Substitutions in a minibinder against S. pombe protein C338.12

The starting design was a helical minibinder of 94 residues, modelled against the uncharacterized protein C338.12 from Schizosaccharomyces pombe. All structures and changes in binding were computed, with nothing measured in the lab.

Target: MSQKSYIVQLKDSVDPASMDKIKSDLEASGAKIGHTYDTVFKGFSVSLPENAVDALSAHPEIQHFEPDQEMHTMKKD

Starting design: SRKYLRFFRKVYRKLKRKFELPKDFVNAYERFLERLERLESEPKYRRIYRKYRADIRALVTLAFRLLNGRSPVSFEQLAKSLRRMVAAIEKAMA

In silico complex, binder last:
């Protein structure tokens, strides 16, 4: 089963306990939590099996999520 | 290794080519580049660099949103994030 990385941005109002609960719920769905962000936005990176992506839609605290894009994939011009 | 500096310099070149950049965005971006260069080049700042490396990675995500147009990230929103990052770095350097 292939894993895909996502960047998850939470609403600015989300407190640390709520973020930890979201992470725990995602881990129960087979996710691996990566790094946590706070200075520029609240959020974290996550690796999910493709069939578990709907778990991200279950959390209204998530303002936005998107596939993680690596720096080396920036198009040359 | 200056991988983030190289990335954000490439982003800046692309943005300048593609858009007419607001003055406040230019000021925030260039100040960020200056601080990032010091973090990646000066050994005395290694602990600060490690502490904020994840947040610098979050700026990579915001830069891609702006370049790709996939999410509505305005120049003002990215400039705000850059200023917050610079403020944190400068406080840690003091």
């Amino acid at each position: 089963m292939s894993q895909k990385s996502y960047i998850v941005q939470l609403k600015d109002s989300v407190d640390p306990a709520s973020m930890d609960k979201i992470k725990s719920d995602l881990e129960a769905s087979g996710a691996k939590i990566g790094h946590t962000y706070d200075t520029v936005f609240k959020g974290f990176s996550v690796s999910l099996p493709e069939n578990a992506v709907d778990a991200l839609s279950a959390h209204p605290e998530i303002q936005h999520f998107e596939p993680d894009q690596e720096m080396h994939t920036m198009k040359k011009d | 290794s200056r991988k983030y500096l190289r990335f954000f310099r490439k982003v800046y070149r692309k943005l300048k080519r593609k858009f007419e950049l607001p003055k406040d965005f230019v000021n925030a971006y260039e100040r960020f580049l200056e601080r990032l260069e010091r973090l990646e080049s000066e050994p005395k700042y290694r602990r600060i660099y490690r502490k904020y490396r994840a947040d610098i990675r979050a700026l990579v995500t915001l830069a891609f949103r702006l370049l790709n147009g996939r999410s509505p990230v305005s120049f003002e929103q990215l400039a705000k994030s850059l200023r917050r990052m610079v403020a944190a770095i400068e406080k840690a350097m003091a």

The binder's third helix supplied most of the interface. Its A58, L59, T61 and L62 covered a hydrophobic patch formed by target I7, Y37, V40 and F41, while R57 and R65 made salt bridges to target D68 and E66. Helix 1 lay along target M71, M74 and D77, and helix 4 rested on target V40.

1. The first variant combined A58V, T61N and R84N and was a poorer predicted binder than the start. A58 had sat against target Y37, V40 and F41, T61 had met target I7, and R84 had only grazed the target. The variant could not be placed reliably, leaving the cause unclear, and the start remained the running best.

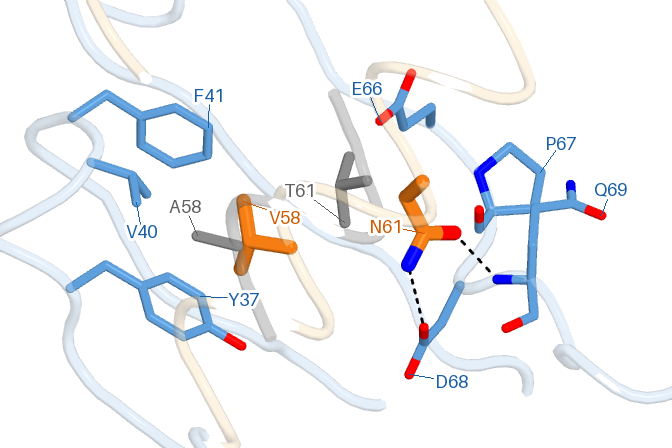
A58V and T61N near target Y37, F41 and D68, with old side chains in gray, new ones in orange and target residues in blue. Throughout, dashed lines are the polar contacts of just the one model drawn; the discussion ignores those that don't recur across predictions.

2. K3W, in helix 1, brought a large predicted loss. The lysine had leaned on target M71, and the tryptophan variant had no dependable pose. Its bulky ring may have fitted poorly where a flexible chain had been.

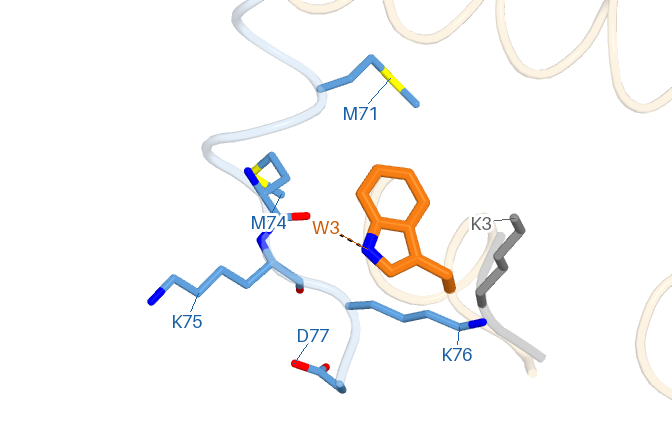
K3W beside target M71 and M74.

3. M85L, in helix 4, gave a slight predicted gain and was carried forward. Methionine had touched target V40, whereas leucine reached both T39 and V40, and binder R84 also settled against T39. The branched side chain probably matched this target loop a little better.

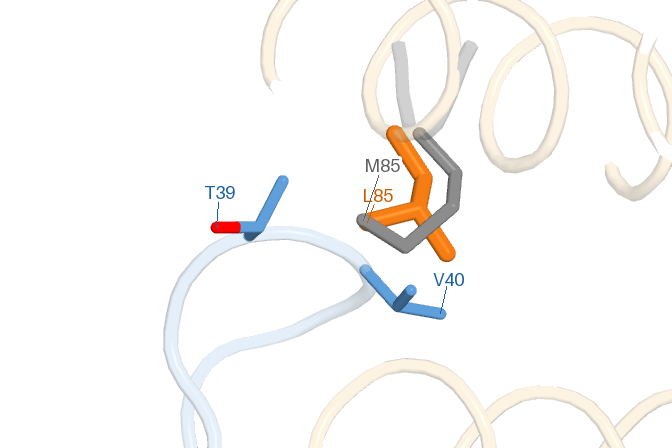
M85L beside target T39 and V40.

4. Pairing K10R with P72K made a far better predicted binder, which became the running best. Position 10 gave up its packing on target M74. In the loop after helix 3, K72 formed a backbone hydrogen bond to target E66, where proline had made no lasting contact. Proline lacks a backbone NH, so replacing it plausibly let the loop bond to this target strand. However, the pose also shifted, and neither substitution was tested alone.

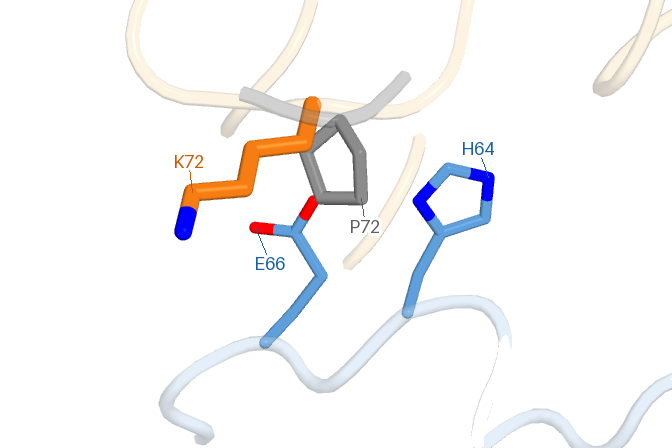
P72K near target H64 and E66, with the old binder laid onto the new pose.

5. S71N with S81L was predicted to be very harmful. In the running best, S71 hydrogen-bonded to target E66, and S81 both touched target V40 and bonded to its backbone. No reliable pose emerged for the variant. Leucine has no hydroxyl and may have crowded V40, though either change could have been responsible.

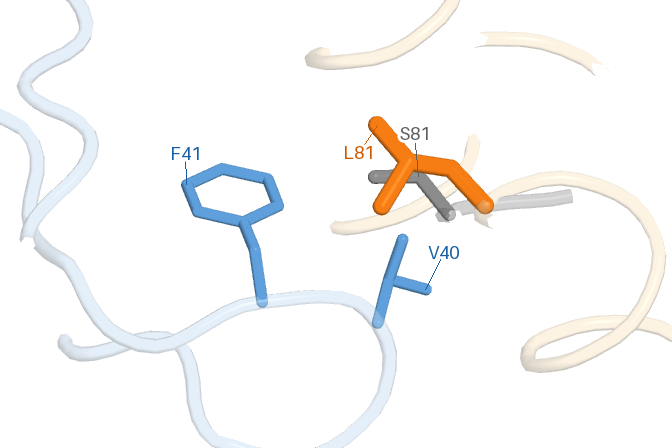
S81L beside target V40 and F41.

6. A large predicted loss followed A58I, T61I and K72S. I58 extended from target Y37 to I7, V40 and F41, while I61 kept target I7 but lost threonine's hydrogen bond to target D68. S72 touched target H64 without the backbone bond to E66. The pose shifted, taking binder Y4 and F7 off target M71. Broader hydrophobic contact apparently could not offset these disruptions.

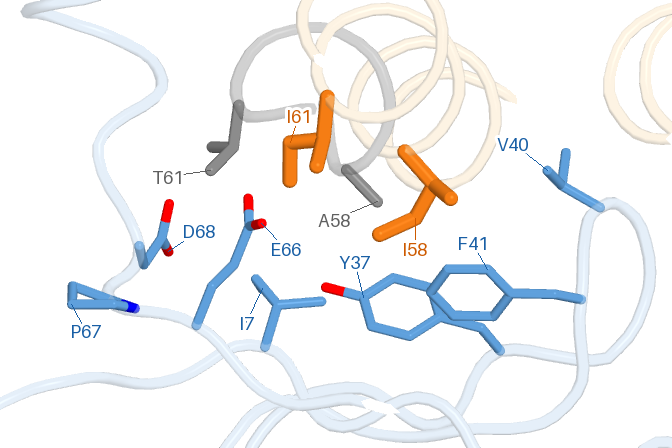
A58I and T61I among target I7, Y37, F41 and D68.

7. On its own, Q77E left predicted binding about the same and was not kept. This helix 4 glutamine had hydrogen-bonded to target H64, and glutamate bonded to both H64 and Q63. The extra bond seemed worth little, as often happens when polar groups can bond to water instead.

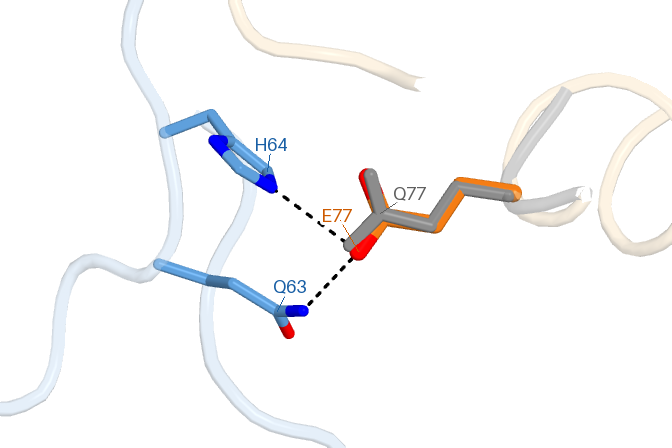
Q77E beside target Q63 and H64.

8. The variant carrying L59M, K72L and R84D was a far poorer predicted binder. L59 had rested on target V40, the K72 backbone had bonded to target E66, and R84 had formed a salt bridge with target D12. Aspartate at 84 might repel D12, but with no trustworthy pose and three changes, that remained an inference.

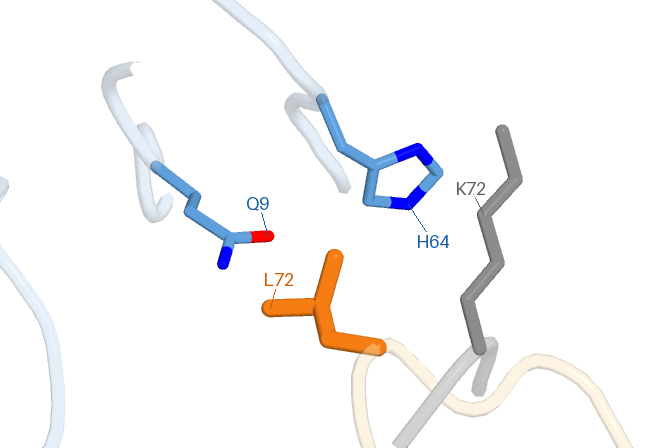
K72L near target Q9 and H64, with the old binder laid onto the new pose.

9. R57N and K72N together produced a large predicted loss. R57 had made a salt bridge to target D68 and a hydrogen bond to the backbone of target Q69, and the short, neutral asparagine kept neither. N72 retained the backbone bond to target E66 and added one to H64, so losing the arginine looked the likelier cause.

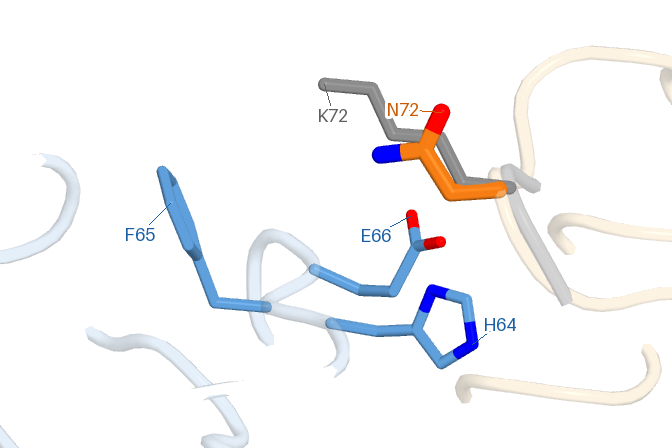
K72N along target H64, F65 and E66.

10. Combining K14Q, T61N and V73T was predicted to be strongly harmful. Q14 lost lysine's bond to the backbone of target D77, and T73 lost valine's packing on target H64. N61 still bonded to target D68 and added the backbone of Q69, but left I7. Packing thus thinned at all three sites, any of which may have mattered.

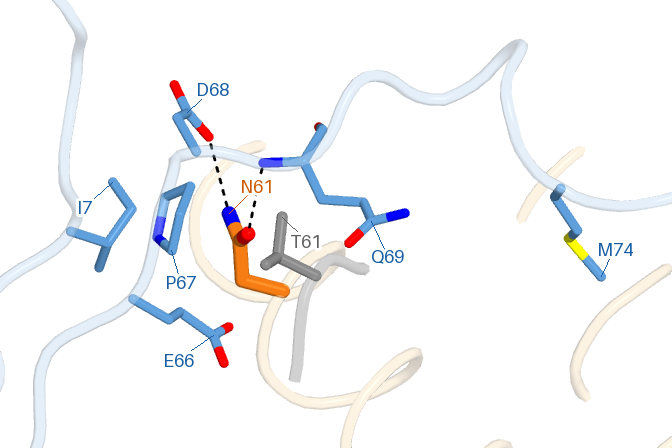
T61N near target I7, D68 and Q69.

11. A58V, R70K and Q77E yielded a predicted gain, and all three entered the running best. Alanine had touched only target Y37, while valine also reached I7 and F41. Position 70 merely brushed target E66 before and after, and E77 lost glutamine's bond to target H64. Since Q77E alone had been neutral, better filling of the hydrophobic patch was a reasonable explanation. Still, A58V was never isolated, and it had also appeared in the poorer first variant.

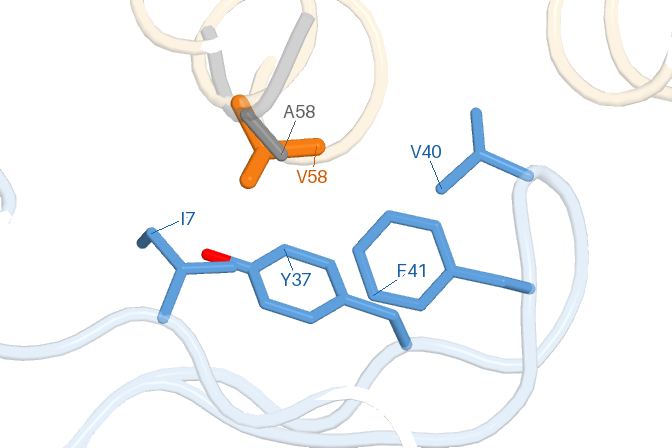
A58V among target I7, Y37, V40 and F41.

12. With R10E and L62K, the design became a poorer predicted binder. Both old residues had made only glancing contacts. K62 gained packing on target F41 and a salt bridge to E66, while E10 made no stable contact. Elsewhere, binder K14 and T61 lost their hydrogen bonds to target D77 and D68. A charge beside the hydrophobic patch, or an acid near D77, may have cost more than the new bridge returned.

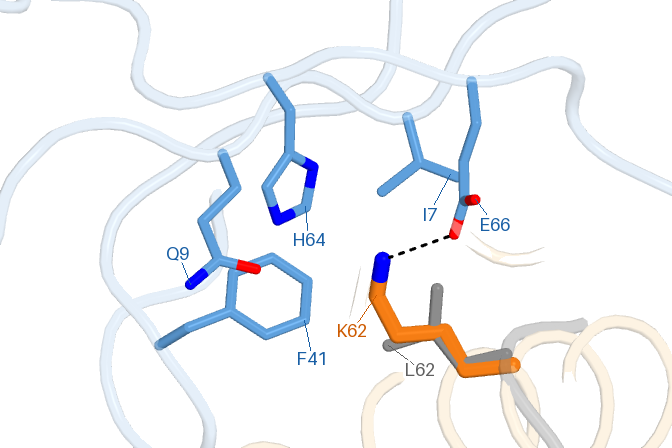
L62K near target F41 and E66.

13. K3A, Y4F and K14R were together predicted to be harmless, but offered no clear gain and were dropped. A3 let go of target M71, F4 stayed on it, and R14 held target D77 while adding a bond to the backbone of K76. These differences may have been minor or may have cancelled out.

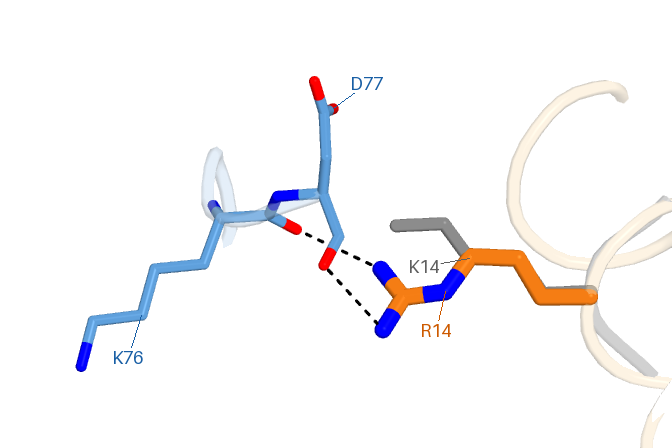
K14R beside target K76 and D77.

14. R53K made essentially no difference to predicted binding, so the running best stood. Neither side chain at this helix 3 position engaged the target consistently, and the positive charge was preserved, which probably explained the tolerance.

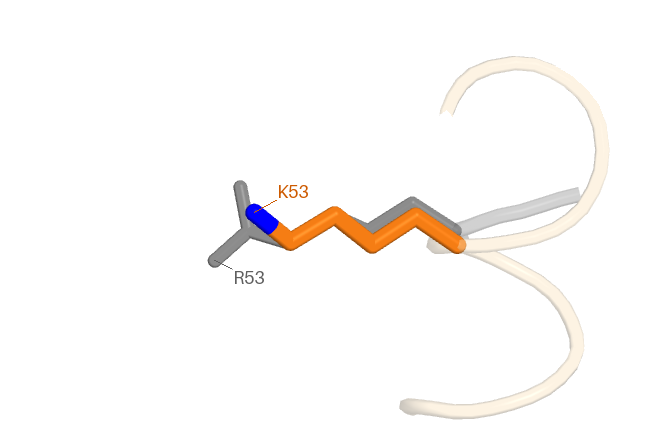
R53K, with no target residue close enough to be drawn.

15. The single substitution R84I caused a large predicted loss. Arginine had paired with target D12 and lain against T39, and the isoleucine variant could not be positioned with confidence. This suggested that a long, positive side chain mattered here, consistent with the poorer variants containing R84N and R84D.

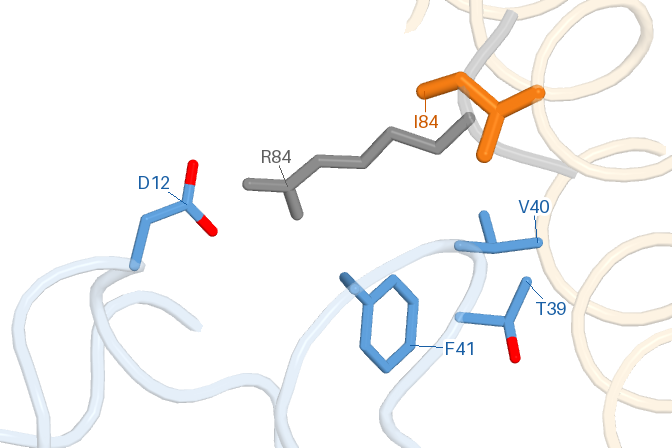
R84I near target D12, T39 and V40.

The best design overall was variant 11, carrying K10R, A58V, R70K, P72K, Q77E and M85L. It was a far better predicted binder than the start, with a confidently modelled interface.

Final design: SRKYLRFFRRVYRKLKRKFELPKDFVNAYERFLERLERLESEPKYRRIYRKYRADIRVLVTLAFRLLNGKSKVSFEELAKSLRRLVAAIEKAMA

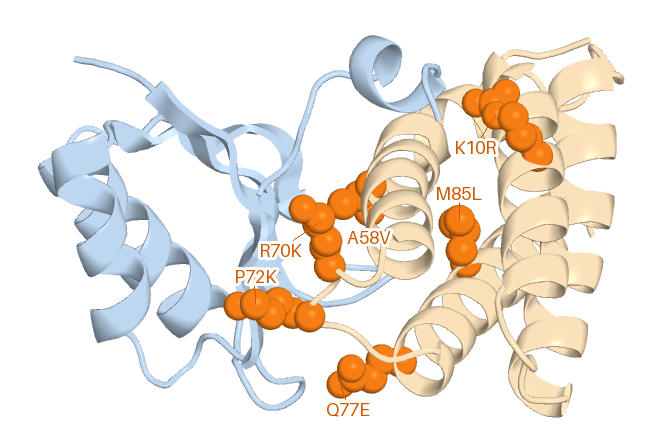
The final complex, with the target in pale blue, the binder in pale orange and side chains that differ from the start as orange spheres.

For this target, the predictions favored a compact hydrophobic center surrounded by polar anchors. At the center, binder V58 met target I7, Y37 and F41, and leucines at 59 and 85 covered target V40. Around them, binder arginines at 57, 65 and 84 paired with target D68, E66 and D12. Small hydroxyl side chains at binder 61, 71 and 81 supplied hydrogen bonds, and lysine in place of proline at 72 offered its backbone to target E66. On helix 1, aromatic residues at 4 and 7 lay on target M71, and a basic residue at 14 reached target D77.

The predictions most directly disfavored tryptophan at binder position 3 and isoleucine in place of R84. With less certainty, because the changes came in groups, they also argued against shortening R57, replacing T61, enlarging S71 and S81, or putting a charge at 62 beside the hydrophobic patch.